Interviewer: The target is the bacterial HTH-type transcriptional repressor CzrA.

Target sequence: MTQGPERHAIPSDDALALVADRFRALADPLRLRLLRELMDGERSVQELVSRTGILQPSVSKHLAVLRAEGIVLRRPRGASVFYSIADPSVLELCEIVCRGLERRLSGHLEALSRPATRRSARR

Starting antibody Fv, numbered sequentially along each chain: VH: QVQLKESGPGLVQPSQTLSLTCTVSGFSLFWMSINWVRQATGRGLEWMGGVWASEDTLYNSALKSRLTITRDTSKSQVFLKMHSLQSEDTATYYCARAVVLPGSTGQAMHAWGQGTTVTVSS VL: DIQMTQSPASLSASLGETVTIECRASEDIEDNLAWYQQKPGKSPQLLIYNADQLYTGVPSRFSGSGSGTQYSLKINSLQSEDVASYFCQHSDPESTTFGGGTKLELK

Predicted structure:
């Protein structure tokens, strides 16, 4: 594995695989819902369950995926486990994508009619 | 570039309802928290409430009985409505974006509007 | 609700001096504390977040410290552009609270 170029050279195939893994971790509506809740600050697993309505085994599984990619940080605290954003730059990526999507939807709305608000898939 | 701008009436009468708009650009409201903060002349900052990234709306307990904050992500706007105005509500009203910054577990208000002054007079 | 008590309410100091502003929280806030500067006639600007982290573009003569319920903002080698009001702030997912502010003036 190599770190990204500082400016060393064209990134290796191993570096591209690491980048792809981070995108894969974000490519899930339930994980994005959990990240959106964590944008407000640190939350316990129980808070995430109650706020999202996602069952705890599923919340824990999705958080583990995000944690494996360094996107969230797990902090045990007494009888509770808390999660927070570990890498805010990932959220900058999500913001850029969302802004682009909003521009496309706004242009489409002006041409036709206001589209229905898109909702995240449930799982 | 991140920008926030407050707009609304500069002068209102007691008992009327204040309506303010925060118009944002350079970012999507879908992922961001917007807060309303006011400041009476010569006084400190008072957090009024906000809309969190999660769409939760939170209010200062002292104001929540007369305060409603809403947002319209498609218009890039956040709204503040406060009824039953009194002279003590004379202040400059700011909207501010809050984010989780590197190394932090909480949010900080890193980008502020220029503020809009509201005078409540009989 | 967490209460933030800031002291002193006002402060006069000379150019080149070091000044310290204090902020006390009513309970342990686990370093979730920010400091803001508001120059006369301007909007507040973030200086310090997470108790001791310098925000981008803020001069290194500013520093934050503290833990638990006790926090401080220090300004080393005071400059004329540091004339402002300073506010501490705590936030969590349920609420946000500002300190009462400290007005800093030049002697």
């Amino acid at each position: 594995m190599t770190q990204g170029p500082e400016r060393h050279a064209i990134p290796s195939d191993d570096a591209l695989a690491l980048v792809a893994d981070r995108f894969r971790a974000l490519a899930d509506p339930l994980r994005l819902r959990l990240l959106r809740e964590l944008m407000d600050g640190e939350r316990s697993v129980q808070e995430l369950v109650s706020r999202t309505g996602i069952l705890q085994p599923s919340v824990s599984k999705h958080l583990a995926v995000l944690r494996a990619e360094g996107i969230v940080l797990r902090r045990p605290r007494g009888a509770s486990v808390f999660y927070s954003i570990a890498d805010p730059s990932v959220l900058e990526l999500c913001e850029i994508v969302c802004r682009g999507l909003e521009r496309r939807l706004s242009g489409h709305l002006e041409a036709l009619s206001r589209p229905a608000t898109r909702r995240s898939a449930r799982r | 570039q991140v920008q926030l701008k407050e707009s609304g009436p500069g002068l209102v009468q007691p008992s009327q309802t204040l309506s303010l708009t925060c118009t944002v650009s350079g970012f999507s409201l879908f992922w961001m928290s917007i807060n309303w903060v006011r400041q009476a002349t010569g006084r400190g900052l008072e957090w009024m409430g906000g809309v969190w990234a999660s769409e939760d709306t939170l209010y200062n307990s002292a104001l929540k009985s007369r305060l409603t904050i809403t947002r319209d992500t498609s218009k890039s706007q956040v709204f503040l409505k406060m009824h039953s105005l009194q002279s003590e509500d004379t202040a400059t009203y700011y909207c501010a974006r809050a984010v989780v910054l590197p190394g932090s577990t909480g949010q900080a208000m890193h980008a502020w509007g220029q503020g809009t002054t509201v005078t409540v007079s009989s | 609700d967490i209460q933030m008590t800031q002291s002193p309410a006002s402060l006069s100091a000379s150019l080149g001096e070091t000044v310290t502003i204090e902020c006390r929280a009513s309970e342990d806030i686990e370093d979730n504390l920010a400091w803001y500067q508001q120059k006369p006639g301007k909007s507040p600007q973030l200086l310090i977040y997470n108790a001791d982290q310098l925000y981008t573009g803020v001069p290194s003569r500013f520093s934050g410290s503290g833990s638990g319920t006790q926090y401080s903002l220090k300004i080393n080698s005071l400059q004329s552009e540091d004339v402002a009001s300073y506010f501490c702030q705590h936030s969590d997912p349920e609420s946000t609270t500002f300190g009462g502010g400290t007005k800093l003036e030049l002697k």

Designer: Every structure and binding effect discussed here is computed rather than measured.

Interviewer: What does heavy-chain p.Ala98Arg do?

Designer: Ala98, in CDR-H3, has no steady contact with the target. The variant is predicted to bind far more weakly than the starting design. It yields no reliable pose, so contacts cannot explain the loss.

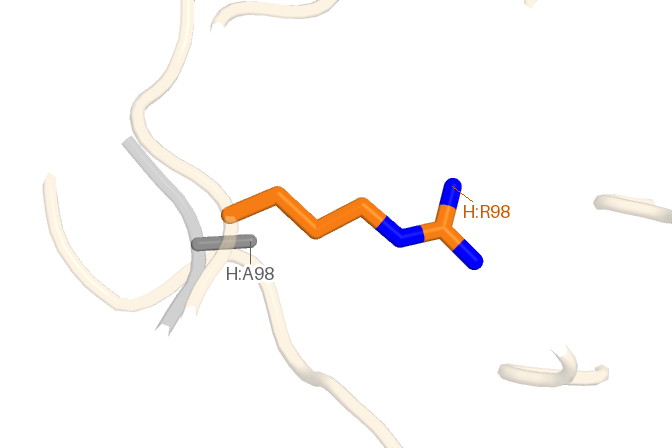
Heavy-chain p.Ala98Arg, with the old side chain gray and the new one orange; target residues, blue in close-ups, are too distant to appear here. Only one of the repeated predictions is pictured each time, with dashes for its possible hydrogen bonds; some don't hold up in repeat predictions, and the text doesn't count them.

Interviewer: And heavy-chain p.Ser28Thr, p.Ser54Tyr and p.Glu55Asp together?

Designer: Ser28 in CDR-H1 hydrogen-bonds to target Glu95 and Glu102. In CDR-H2, Ser54 touches target Glu37 and hydrogen-bonds to Asp40 and Arg51, while Glu55 forms a salt bridge with target Arg36. Predicted binding is much weaker, with no dependable pose. Tyrosine may crowd the serine's polar niche, but no single mutation can be blamed.

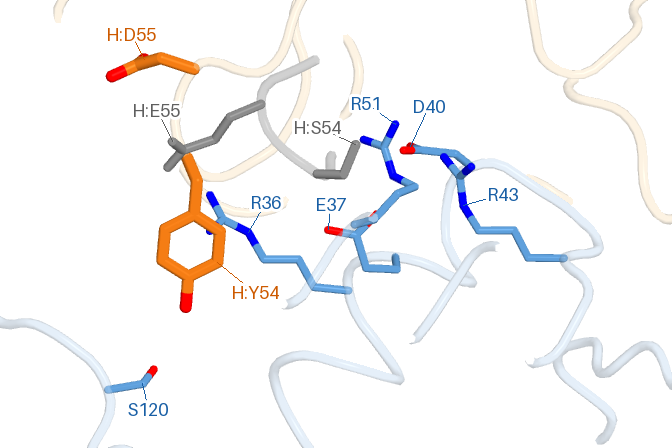
Heavy-chain p.Ser54Tyr and p.Glu55Asp laid onto the earlier pose, with target Arg36, Glu37, Asp40 and Arg51.

Interviewer: What about heavy-chain p.Thr105Arg?

Designer: Thr105 in CDR-H3 rests against target Glu42 and Ser84, sharing a backbone hydrogen bond with Glu42. This variant is predicted to bind more tightly and becomes the current lead. Arginine keeps the backbone bond and adds a salt bridge to Glu42, which probably outweighs the repulsion from lying against target Arg75.

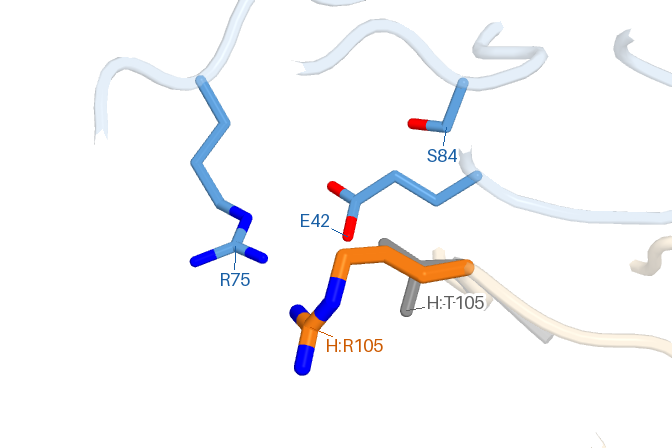
Heavy-chain p.Thr105Arg with target Glu42, Arg75 and Ser84.

Interviewer: How does heavy-chain p.Gly106Tyr fare?

Designer: Gly106, next along the loop, only grazes target Gly41. Predicted binding is about the same, so glycine stays. Tyrosine leans on target Glu42 and hydrogen bonds appear elsewhere, but some packing against target Met39 and Asp40 disappears, perhaps cancelling the gains.

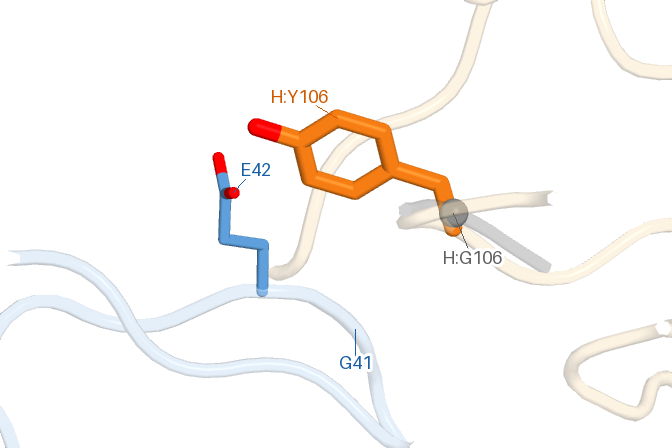
Heavy-chain p.Gly106Tyr with target Gly41 and Glu42.

Interviewer: And heavy-chain p.Ala53Leu?

Designer: Ala53 in CDR-H2 touches target Met39, and its backbone hydrogen-bonds to target Arg36 and Asp40. The variant is expected to be a weaker binder than the current lead. Leucine preserves those contacts, but heavy-chain Ser54 and Glu55 lose their packing against target Glu37 and Arg36. The extra bulk may displace its neighbours.

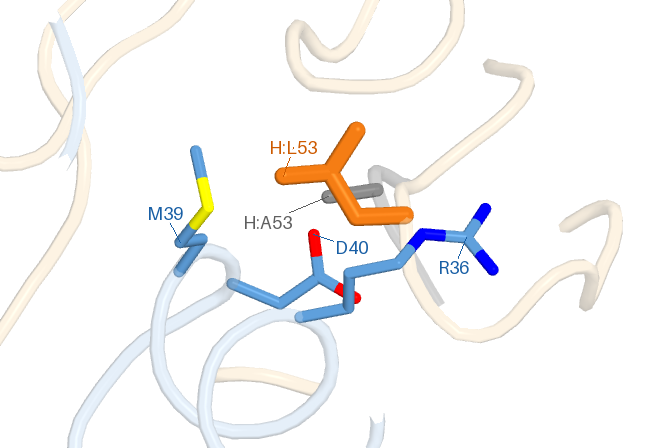
Heavy-chain p.Ala53Leu with target Arg36, Met39 and Asp40.

Interviewer: What happens with heavy-chain p.Arg105Gln?

Designer: Arg105 holds target Glu42 through the salt bridge and backbone bond, and touches target Arg75. With glutamine, predicted binding is weaker. It still lies against Glu42 but makes neither bond. Since arginine outperforms both neutral residues, threonine and glutamine, its charge probably helps.

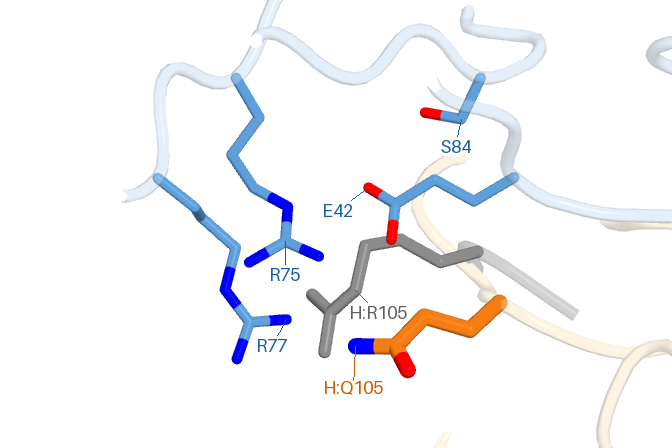
Heavy-chain p.Arg105Gln with target Glu42, Arg75, Arg77 and Ser84.

Interviewer: What about heavy-chain p.Ala53Lys and p.Asp56Gln with light-chain p.Pro93Tyr?

Designer: Ala53 contacts target Arg36, Met39 and Asp40, and Asp56 forms a salt bridge with target Arg51. Pro93, in CDR-L3, sits against target Asp40, Gly41 and Arg43. The combination is predicted to bind far more weakly, and no trustworthy pose emerges. Removing the acidic partner of Arg51 and enlarging the other residues could both hurt, but the effects cannot be separated.

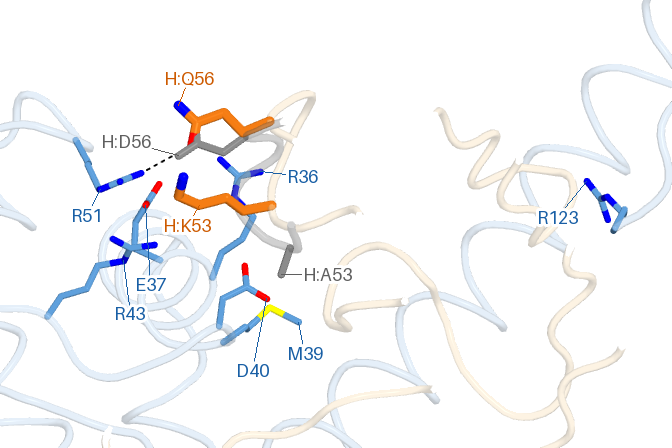
Heavy-chain p.Ala53Lys and p.Asp56Gln with target Arg36, Met39, Asp40 and Arg51.

Interviewer: And heavy-chain p.Leu58Trp?

Designer: Leu58 in CDR-H2 makes no lasting target contact. This variant is expected to be a weaker binder. Tryptophan makes none either, while heavy-chain Ala53 and Val100 lose their packing against target Met39, which suggests an indirect disturbance.

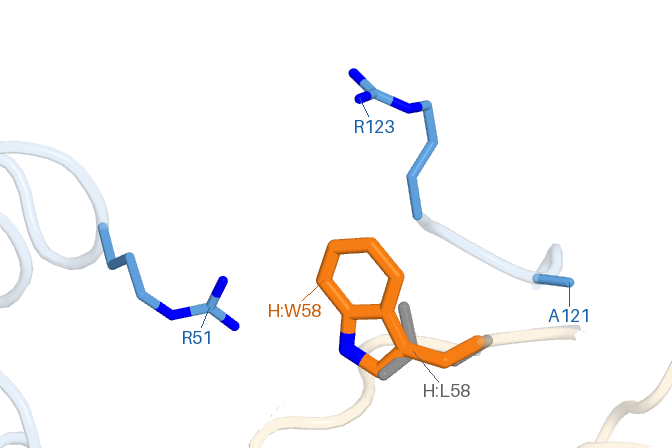
Heavy-chain p.Leu58Trp with target Arg51, Ala121 and Arg123.

Interviewer: What does heavy-chain p.Tyr59Asp do?

Designer: Neighbouring Tyr59 also lacks a steady partner on the target. Predicted binding is essentially unchanged, and the mutation is not kept. Aspartate finds no partner either, so the position seems to contribute little.

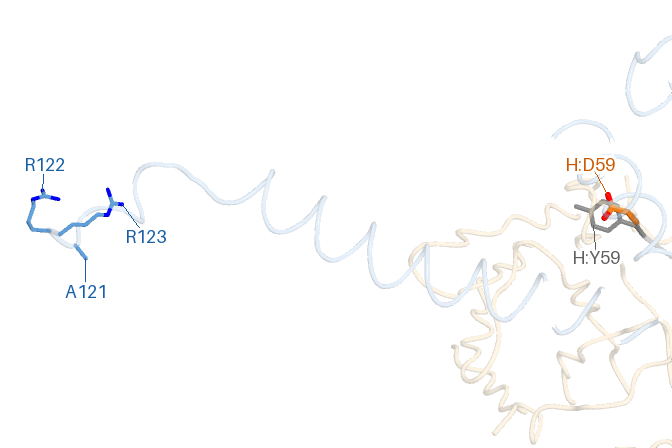
Heavy-chain p.Tyr59Asp with target Ala121, Arg122 and Arg123.

Interviewer: How about heavy-chain p.Ser33Lys?

Designer: In the current lead, Ser33 of CDR-H1 just brushes target Asp40. The variant is predicted to bind more weakly. Lysine presses against Asp40 without forming a salt bridge, so it may be too long to place its charge usefully.

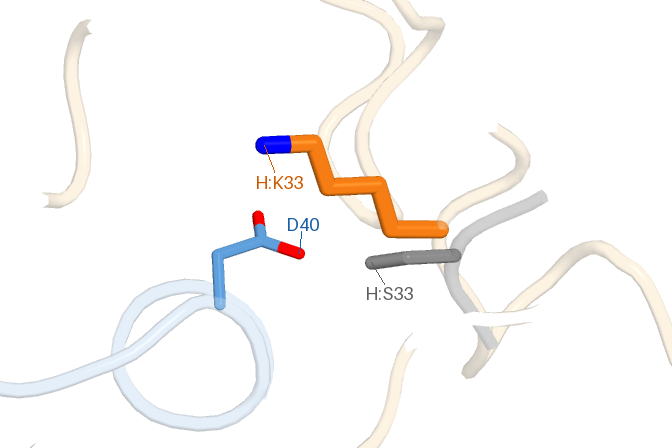
Heavy-chain p.Ser33Lys with target Asp40.

Interviewer: And heavy-chain p.Trp52Asp?

Designer: Trp52 in CDR-H2 lies against target Asp40. Predicted binding is stronger, and Asp52 joins Arg105 in the current lead. The aspartate forms a salt bridge with target Arg51, and the pose shifts. Heavy-chain Trp31 and Met32 now reach target Leu91, and heavy-chain Ser33 hydrogen-bonds to Asp40, though some other CDR-H1 contacts are lost. Both the charge pairing and the repositioning plausibly contribute.

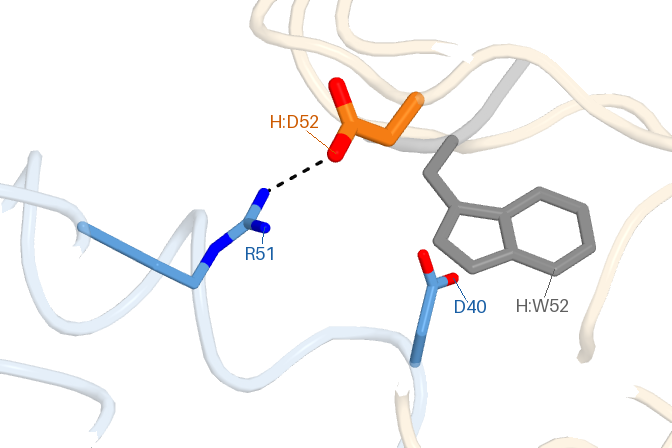
Heavy-chain p.Trp52Asp with target Asp40 and Arg51.

Interviewer: What does heavy-chain p.Gly106Tyr do in this background?

Designer: Gly106 now lightly touches target Asp40 and Gly41. The variant is expected to be a much weaker binder. Tyrosine only skims target Gly41 and Glu42, the new CDR-H1 contacts with target Leu91 vanish, and heavy-chain Val100 loses its hold on target Met39. The shifted pose apparently cannot accommodate a ring that the earlier one tolerates.

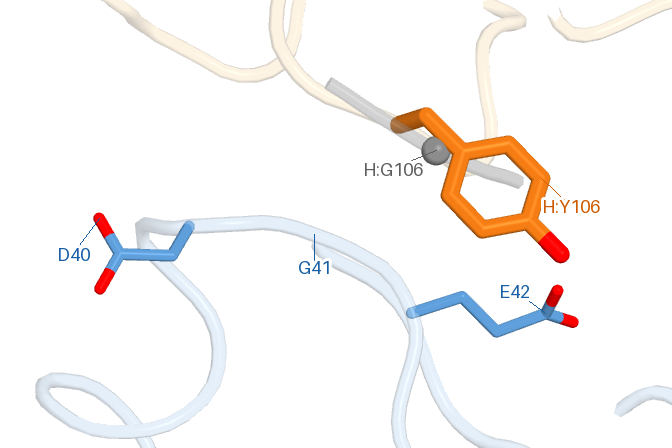
Heavy-chain p.Gly106Tyr with target Asp40, Gly41 and Glu42.

Interviewer: What about heavy-chain p.Met32Arg, p.Glu55Gly and p.Val99Ala together?

Designer: Met32 in CDR-H1 rests on target Leu91, while Glu55 in CDR-H2 and Val99 in CDR-H3 have no steady target contact in this pose. The variant is predicted to bind more tightly, so all three mutations enter the current lead. Arg32 grazes target Glu95, Ala99 grazes target Met39, and Gly55 has no partner. Heavy-chain Gln107 also gains a hydrogen bond to target Asp40. A positive charge near Glu95 may help, or smaller side chains may let the loops settle, but no mutation can be credited alone.

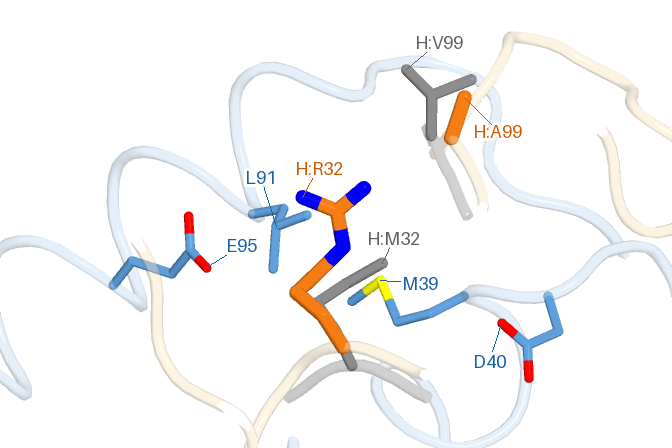
Heavy-chain p.Met32Arg and p.Val99Ala with target Met39, Asp40, Leu91 and Glu95.

Interviewer: And heavy-chain p.Ala98Arg in this background?

Designer: Ala98 now makes glancing contact with target Asp40. Predicted binding stays about level, so alanine remains. Arginine lies against Asp40 while heavy-chain Gln107 loses a hydrogen bond to it, possibly an even trade. The contrast with the starting design suggests that this mutation's cost depends on its surroundings.

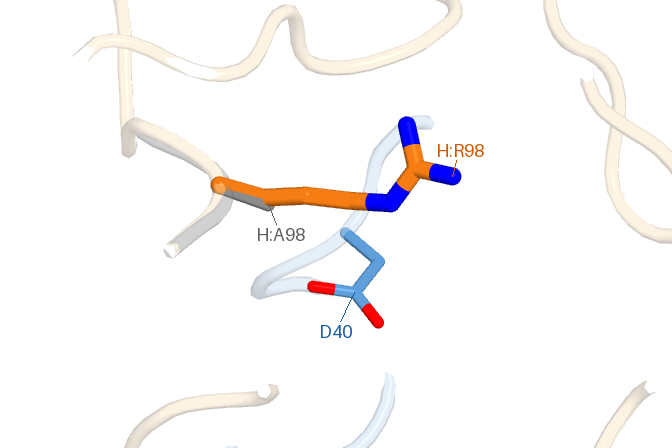
Heavy-chain p.Ala98Arg with target Asp40.

Interviewer: Which design is best overall?

Designer: The one carrying heavy-chain p.Met32Arg, p.Trp52Asp, p.Glu55Gly, p.Val99Ala and p.Thr105Arg, with the light chain unchanged. It is predicted to bind far more tightly than the starting design, and its interface is modelled with confidence.

Final sequence: VH: QVQLKESGPGLVQPSQTLSLTCTVSGFSLFWRSINWVRQATGRGLEWMGGVDASGDTLYNSALKSRLTITRDTSKSQVFLKMHSLQSEDTATYYCARAAVLPGSRGQAMHAWGQGTTVTVSS VL: DIQMTQSPASLSASLGETVTIECRASEDIEDNLAWYQQKPGKSPQLLIYNADQLYTGVPSRFSGSGSGTQYSLKINSLQSEDVASYFCQHSDPESTTFGGGTKLELK

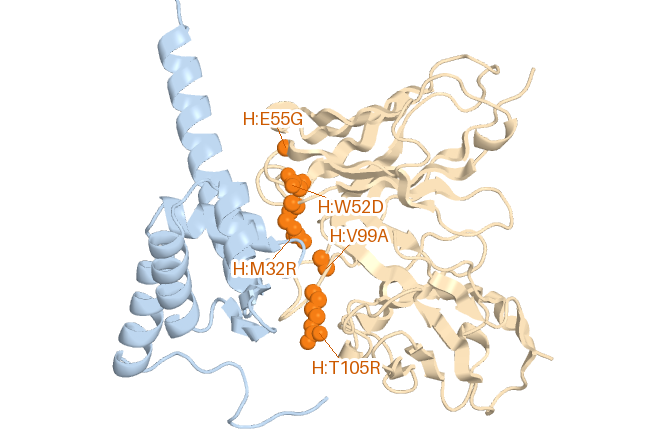
The whole final complex, with the target pale blue, the binder pale orange and side chains that differ from the start as orange spheres.

Interviewer: What does this target want from a binder?

Designer: The predictions favor hydrophobic anchors flanked by complementary charges. The aromatic ring of heavy-chain Trp31 lies among target Leu32, Arg36, Met39, Cys94, Glu95 and Cys98, and heavy-chain Val100 covers target Met39, Ile85, Pro88 and Leu91. Neither is varied, so their importance is inferred from contacts.

Acidic side chains at heavy-chain 52 and 56 pair with target Arg51, as light-chain Glu30 does with target Arg75 and Arg77. Arginine is favored at heavy-chain 105, beside target Glu42, although the final model shows packing there without the salt bridge. Neutral polar heavy-chain Ser33 and Gln107 hydrogen-bond to target Asp40, heavy-chain Ser54 to target Glu37, and the CDR-H3 backbone to target Glu42 and Ile85.

The predictions also favor keeping heavy-chain 33 and 53 small, avoiding tryptophan at heavy-chain 58, and retaining glycine over tyrosine at heavy-chain 106 once Asp52 is present. Whenever the pose shifts, a previously tolerated mutation needs another look.